# Substitutions in a minibinder against a BrnT family toxin

Target, a BrnT family toxin from Alphaproteobacteria: MLVVMESRFDPAKDAANLQKHKLPLIFGDRIFEDDSHLIIPSIRAEDQEERFKVVGEVEGKLFTAVFTWRGDLPRYISVRRSNNGEERAYRSSC

Starting minibinder, 91 residues: QNLSGMSEETKEKLKKFKKKVKLIYKLWRLYLKYRRLLKKAKKLGKKGKKLQRKLFKMIQKQKKKYGGKNKQYRYMIDYLERRLLKVIKSQ

Structure prediction before any mutation:
Amino acid sequence: MLVVMESRFDPAKDAANLQKHKLPLIFGDRIFEDDSHLIIPSIRAEDQEERFKVVGEVEGKLFTAVFTWRGDLPRYISVRRSNNGEERAYRSSC
Amino acid sequence: QNLSGMSEETKEKLKKFKKKVKLIYKLWRLYLKYRRLLKKAKKLGKKGKKLQRKLFKMIQKQKKKYGGKNKQYRYMIDYLERRLLKVIKSQ
Repeated sequence: MLVVMESRFDPAKDAANLQKHKLPLIFGDRIFEDDSHLIIPSIRAEDQEERFKVVGEVEGKLFTAVFTWRGDLPRYISVRRSNNGEERAYRSSC
Repeated sequence: QNLSGMSEETKEKLKKFKKKVKLIYKLWRLYLKYRRLLKKAKKLGKKGKKLQRKLFKMIQKQKKKYGGKNKQYRYMIDYLERRLLKVIKSQ
């Protein structure tokens, strides 16, 4: 069970995200349930890490998760309400 | 002490990473294009039948070309395919 949890998120980051944004990191799965979700690359050359954002609607509100792929599943780094730029991107591509 | 020379292994890893990033953004731009075309096809309903067929062929071509080469692209193109099939069945 703990091994499965770590493949989906870092427990320390999950606790921090809950404090800061009042959302558990696993909430990202609900974002992916939006049939119209938008994936955006979020790759920094300095990090040499392939990060992505997923933007989607949950109960009438837009949320953004930052994640990396761990096998066929996302591993979440942060989850929060979408900012204006992400919202514009989501709406223009719908 | 050869501090002026980065190892050939490290140089090769950076080069592969840069190529991978360029491919990811190229495929992401195609993903955005297909997503917009899918929205147009859905909005047109039965009048969009020709666009639906064209989009299906484009999606199948991309699956064959890149489907096994990048997990992110495979996910994105499979998702678009499922969405297109829903649109076709709803018409």

The site centres on the target strand from Leu38 to Pro41, with target Phe32, Ile43, Phe52 and Trp69 adding hydrophobic surface. Target loops supply the acidic Asp35, Glu50 and Asp72. The binder docks through helices 1 and 3.

Structures and outcomes are all computed: each effect is judged by how a predicted interface is rated, with no laboratory measurement. Each mutant is built from and compared with the incumbent, the best design so far. Residues belong to the binder unless identified as the target's.

## 1. Positions 35, 79 and 83

With Arg35 to Glu, Tyr79 to Ser and Arg83 to Asn, the mutant is predicted to bind worse. All three original side chains hydrogen-bond to the target backbone at Asp35 or Ser36. The mutant cannot be placed reliably, and the individual effects are unresolved.

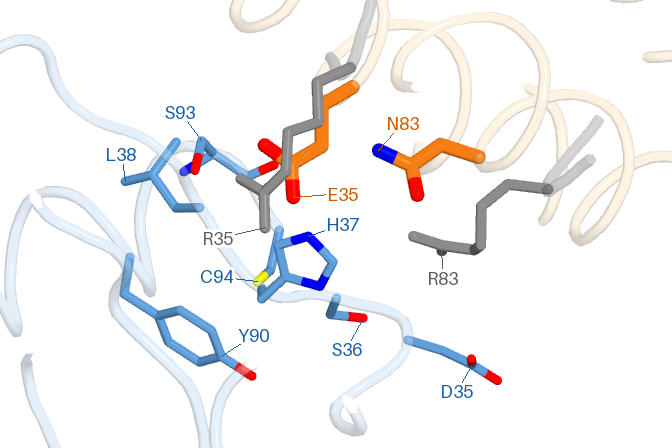
Arg35 to Glu and Arg83 to Asn, overlaid on the earlier pose, with old side chains gray, new ones orange and target residues, including Asp35 and Ser36, blue. In every panel, a dashed line is a polar contact in that particular model; a bond that most other predictions lack is treated as absent in the text.

## 2. Position 20

Lys20 to Arg leaves predicted binding about the same. Either positive side chain forms a salt bridge from helix 1 to target Glu50, and Lys20 stays.

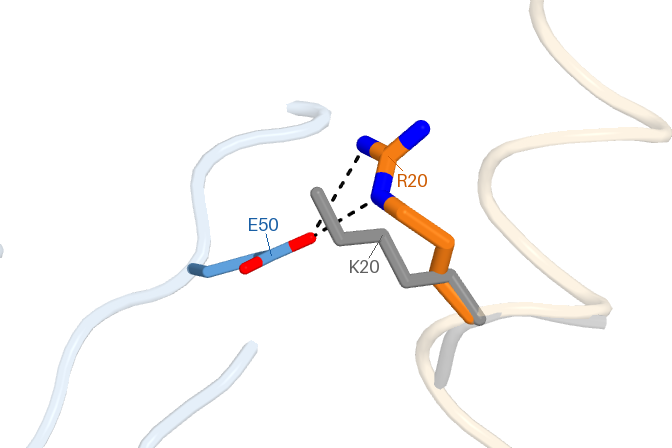
Lys20 to Arg beside target Glu50.

## 3. Position 83

The Arg83 to Phe mutant is predicted to bind more weakly. Arg83, on helix 3, lies against target Asp35 and hydrogen-bonds to its backbone. The new pose is uncertain, but a nonpolar ring probably suits this acidic loop poorly.

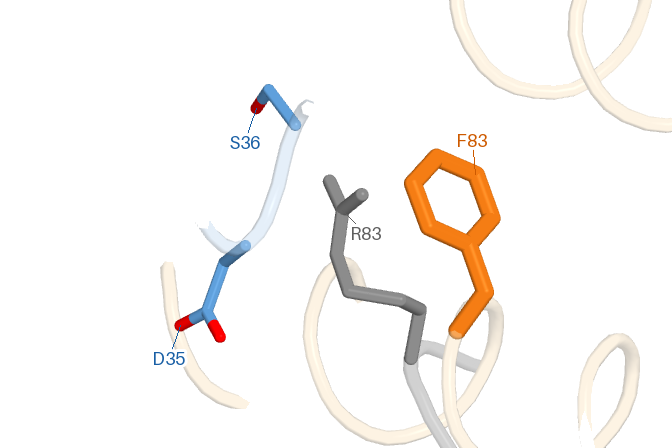
Arg83 to Phe, overlaid on the earlier pose near target Asp35 and Ser36.

## 4. Position 79

With Tyr79 to Ser alone, the design is predicted to bind far more tightly and becomes the incumbent. Tyrosine contacts target Asp35 and His37, whereas serine only grazes the histidine. The ring may have crowded this loop: without it, Arg83 reaches target Ser36, and Lys39 bonds to the backbone of target Tyr90.

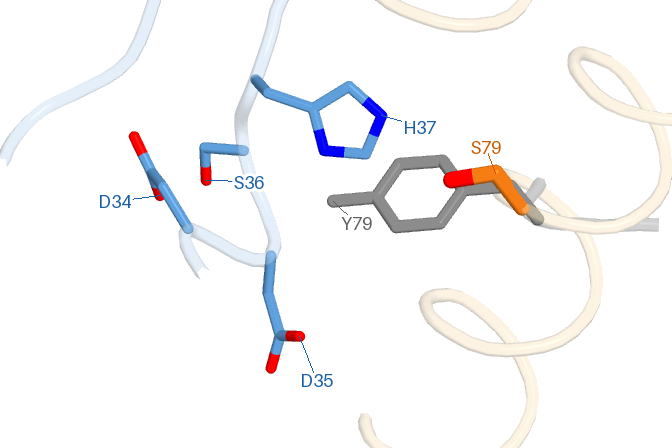
Tyr79 to Ser beside target Asp35, Ser36 and His37.

## 5. Position 25

Tyr25 to Val yields a mutant predicted to bind far worse. Tyrosine rests on target Pro41 and Ile43, while valine makes no lasting contact, probably because it is too short to reach from helix 1.

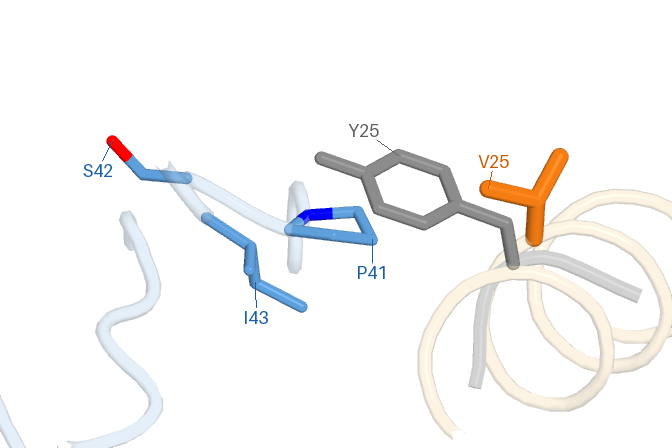
Tyr25 to Val near target Pro41 and Ile43.

## 6. Positions 20 and 31

Combining Lys20 to Met with Tyr31 to Phe, this mutant is predicted to bind far more weakly. Methionine forfeits the salt bridge to target Glu50. Phenylalanine lacks the hydroxyl that bonds to the target backbone at His37 and Ile39. Either polar loss could be responsible.

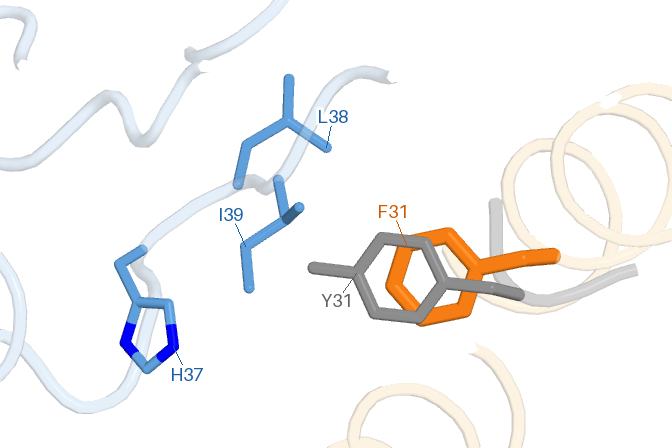
Tyr31 to Phe beside target His37, Leu38 and Ile39.

## 7. Positions 31, 72 and 76

After Tyr31 to Leu, Gln72 to Lys and Met76 to Trp, the design is predicted to bind worse. Lys72 forms a salt bridge with target Glu50, and Trp76 covers more hydrophobic surface than methionine. However, Leu31 loses hold of the target strand, which may outweigh those gains.

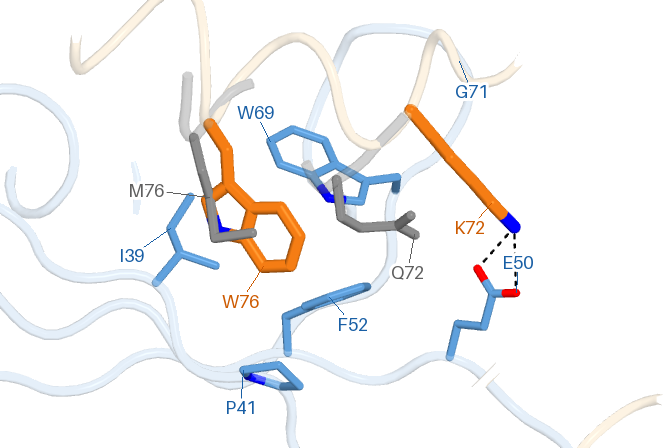
Gln72 to Lys and Met76 to Trp near target Ile39, Glu50 and Phe52, with the old binder overlaid on the new pose.

## 8. Positions 20 and 28

The mutant carrying Lys20 to Arg and Trp28 to Phe is predicted to bind better, and both substitutions are kept. Arg20 preserves the salt bridge. Phe28 gives up a hydrogen bond to the backbone of target Ile39 but still covers target Ile40 and Pro41, while Arg35 gains bonds to target His37 and Ser93. Since Arg20 made little difference earlier, the smaller ring may be helping, though it is not tested alone.

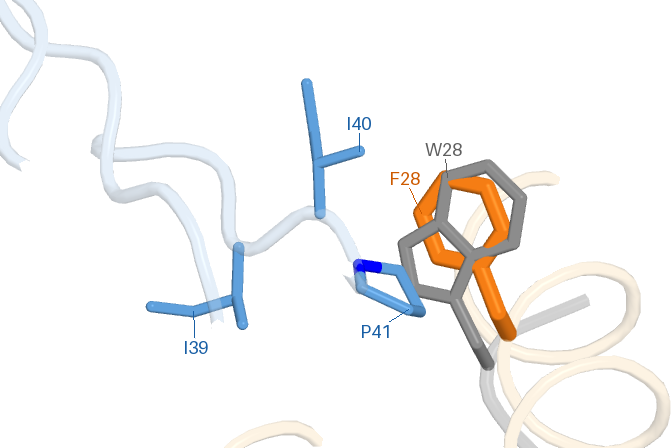
Trp28 to Phe against target Ile39, Ile40 and Pro41.

## 9. Positions 20, 28 and 58

With Arg20 to Lys, Phe28 to Trp and Met58 to Gln, the mutant is predicted to bind more weakly. Trp28 regains its hydrogen bond, but Arg35 lets go of target Ser93. Position 58, on helix 2, makes no stable contact either way, so the two reversions are the likelier cause.

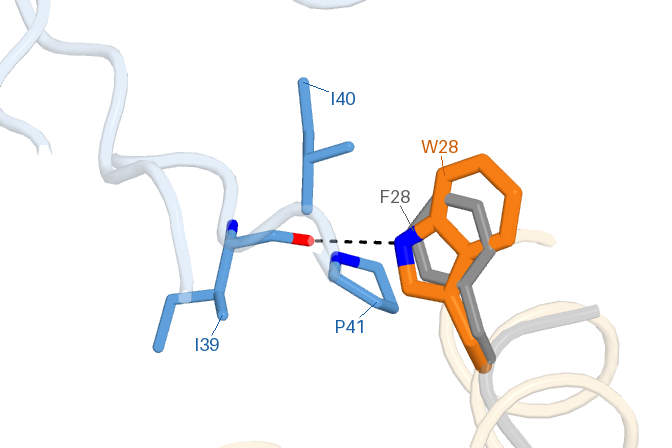
Phe28 to Trp against target Ile39, Ile40 and Pro41.

## 10. Position 75

The Tyr75 to Glu mutant is predicted to bind far worse. Tyrosine sits against target Phe32, Ile39 and Trp69 and hydrogen-bonds to target His37. No dependable pose emerges for the mutant; in this incumbent, the ring may be needed to seat helix 3.

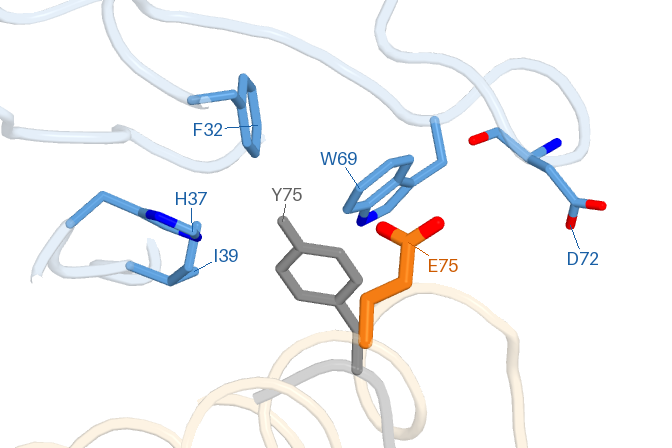
Tyr75 to Glu, overlaid on the earlier pose near target Phe32, His37 and Trp69.

## 11. Positions 17, 35 and 86

Phe17 to Ile, Arg35 to Leu and Lys86 to Arg together give a design predicted to bind far more weakly. In the incumbent, Phe17 touches target Ile43, Gln48 and Glu49, and Lys86 pairs with target Asp35. Leucine cannot reproduce the hydrogen bonds from Arg35 to target Ser36, His37 and Ser93. That is a plausible cause, but the pose is unresolved and no substitution is isolated.

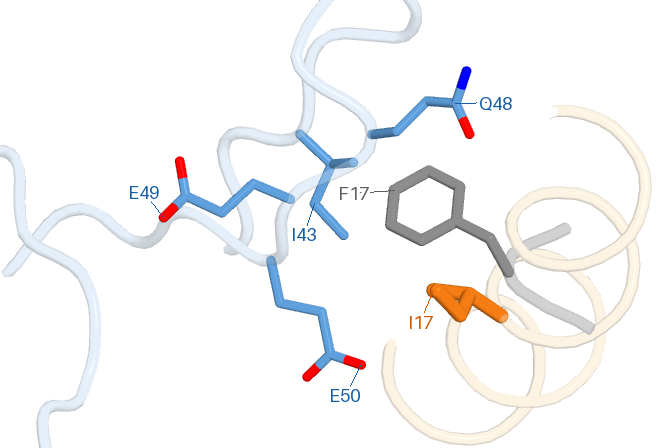
Phe17 to Ile, overlaid on the earlier pose near target Ile43, Gln48 and Glu49.

## 12. Positions 31 and 72

With Tyr31 to Gln and Gln72 to Ala, the mutant is predicted to bind worse. Gln31 retains tyrosine's contact with target Leu38 and its bond to the backbone of target Ile39. Ala72 still touches target Phe52 and Trp69 but loses a hydrogen bond to the latter, which may contribute.

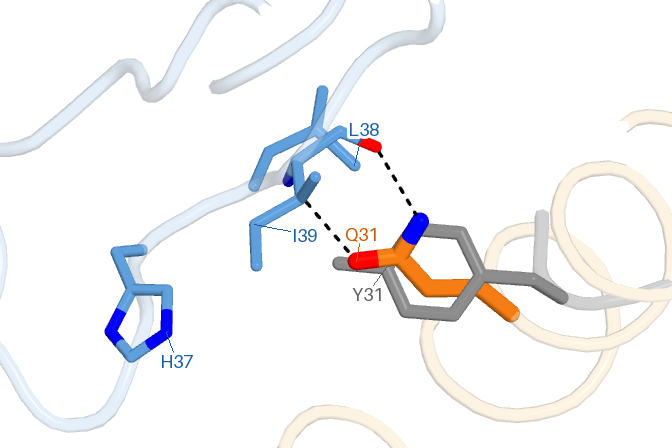
Tyr31 to Gln beside target Leu38 and Ile39.

## 13. Positions 25 and 35

Pairing Tyr25 to Phe with Arg35 to Lys produces a mutant predicted to bind far worse. It has no reliable pose. Phenylalanine removes the hydroxyl from the ring on target Pro41, and lysine keeps arginine's charge but offers fewer hydrogen bonds around target Ser36 and Ser93. Either change could matter.

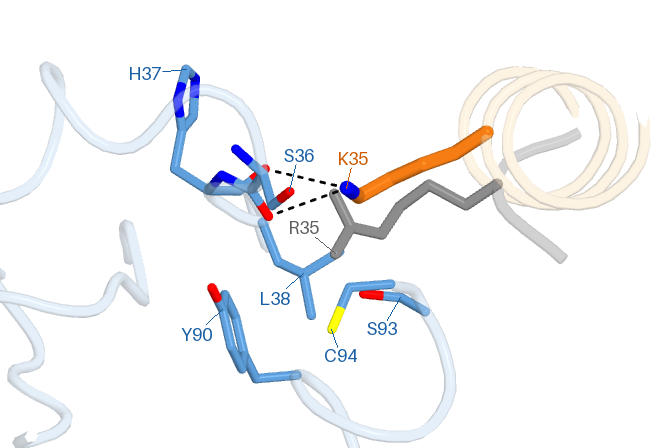
Arg35 to Lys near target Ser36, His37 and Ser93.

## 14. Positions 31, 71 and 75

Carrying Tyr31 to Gln, Lys71 to Pro and Tyr75 to Glu, the mutant is predicted to bind more tightly and becomes the incumbent. Gln31 keeps the bond to the target strand. Lys71 only brushes target Asp72, whereas Pro71 rests on target Trp69. Glu75 retains tyrosine's partners, including the hydrogen bond to target His37, and Arg74 gains a salt bridge to target Asp72.

Given mutant 10, the effect of Glu75 evidently depends on context. Proline may position helix 3 to accommodate it, but no mutant isolates that effect.

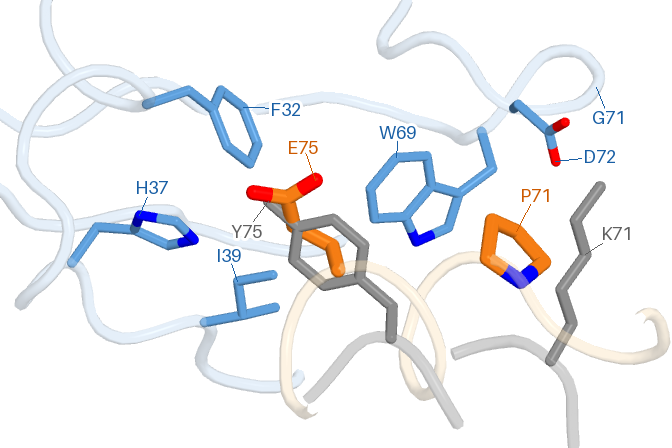
Tyr75 to Glu and Lys71 to Pro near target His37, Trp69 and Asp72.

## 15. Positions 14 and 72

The mutant with Leu14 to Phe and Gln72 to Ala is predicted to bind more weakly. Phe14 reaches target Gln48, unlike leucine, and Ala72 keeps target Phe52 while adding target Trp69. These contacts do not explain the decline.

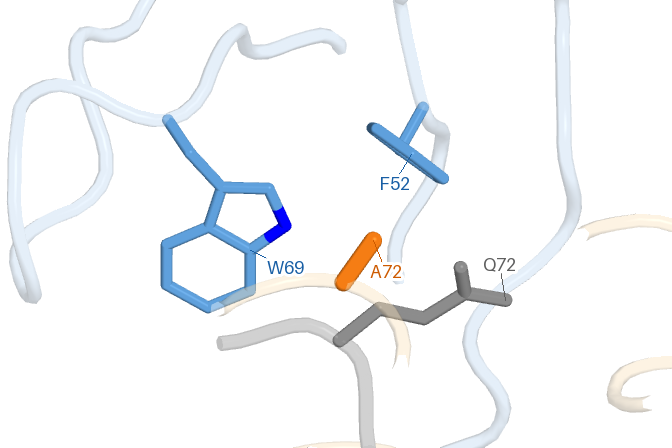
Gln72 to Ala beside target Phe52 and Trp69.

## 16. Position 18

Lys18 to Leu makes no appreciable difference to predicted binding and is not retained. Neither side chain engages the target steadily from this part of helix 1.

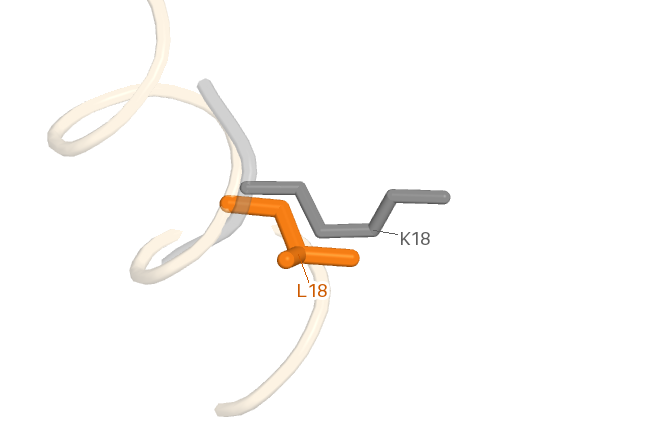
Lys18 to Leu, with no target residue close enough to draw.

## 17. Position 72

With Gln72 to Ala alone, the design is predicted to bind worse, which could account for mutant 15. Alanine again touches target Phe52 and Trp69, while Arg82 loses its packing against target Asp35. The shorter side chain may let helix 3 shift, though the local contacts give no clear reason.

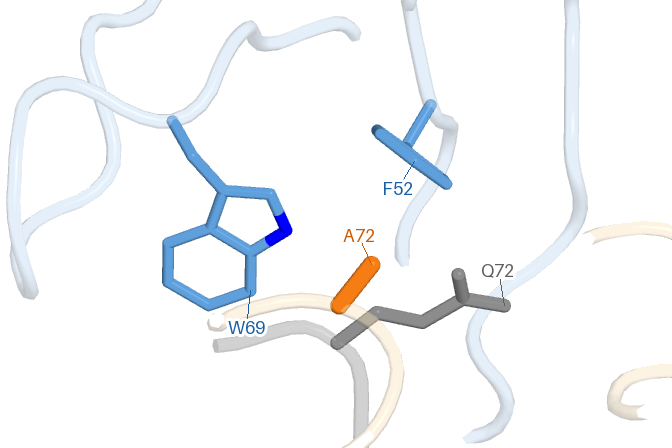
Gln72 to Ala near target Phe52 and Trp69.

## 18. Positions 14 and 85

After Leu14 to Phe and Leu85 to Lys, the mutant is predicted to bind about as well as the incumbent, which stays. Neither position, on helices 1 and 3 respectively, holds a target contact before or after.

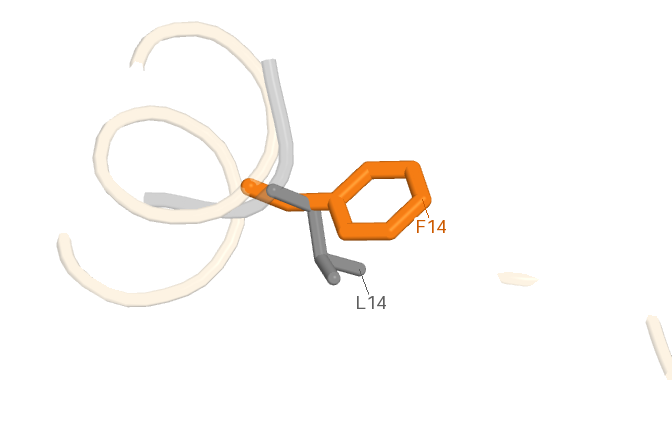
Leu14 to Phe, with no target residue in drawing range.

## 19. Position 14

Leu14 to Phe alone leaves predicted binding essentially unchanged and is not adopted. Neither residue contacts the target persistently, consistent with Ala72 causing the decline in mutant 15.

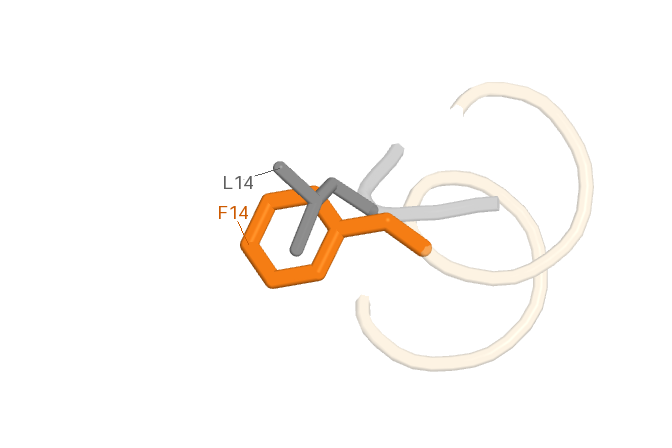
Leu14 to Phe, with no target residue near enough to show.

## The final design and what the target wants

Mutant 14 is the best overall: QNLSGMSEETKEKLKKFKKRVKLIYKLFRLQLKYRRLLKKAKKLGKKGKKLQRKLFKMIQKQKKKYGGKNPQYREMIDSLERRLLKVIKSQ

It carries Lys20 to Arg, Trp28 to Phe, Tyr31 to Gln, Lys71 to Pro, Tyr75 to Glu and Tyr79 to Ser. Its interface is modelled with confidence, and it is predicted to bind far better than the starting design.

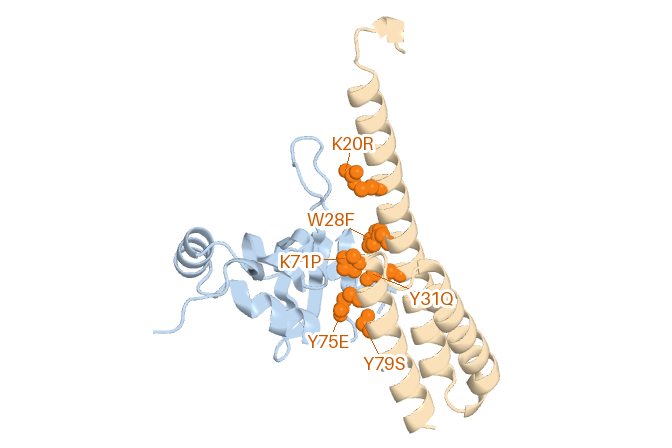
The final complex, with the target pale blue, the binder pale orange and side chains that differ from the start as orange spheres.

On helix 1, the predictions favor covering the target stretch from Ile39 to Ile43 with Val21, Ile24, Tyr25 and Phe28. Polar contacts flank this patch: Lys or Arg at 20 for target Glu50, a hydrogen-bonding Tyr or Gln at 31 for the target strand's backbone, and Arg35 to span target Ser36 and Ser93.

On helix 3, they favor a small serine at 79, glutamine over alanine at 72, and basic residues facing target Asp35 and Asp72. Position 75 combines packing with a hydrogen bond to target His37, and glutamate is favored there only alongside Gln31 and Pro71.

The predictions argue against valine at 25 and phenylalanine at 83. From combined substitutions only, they also disfavor nonpolar residues at 31 and replacing Arg35. The changes tried at 14, 18 and 85 offer no predicted gain.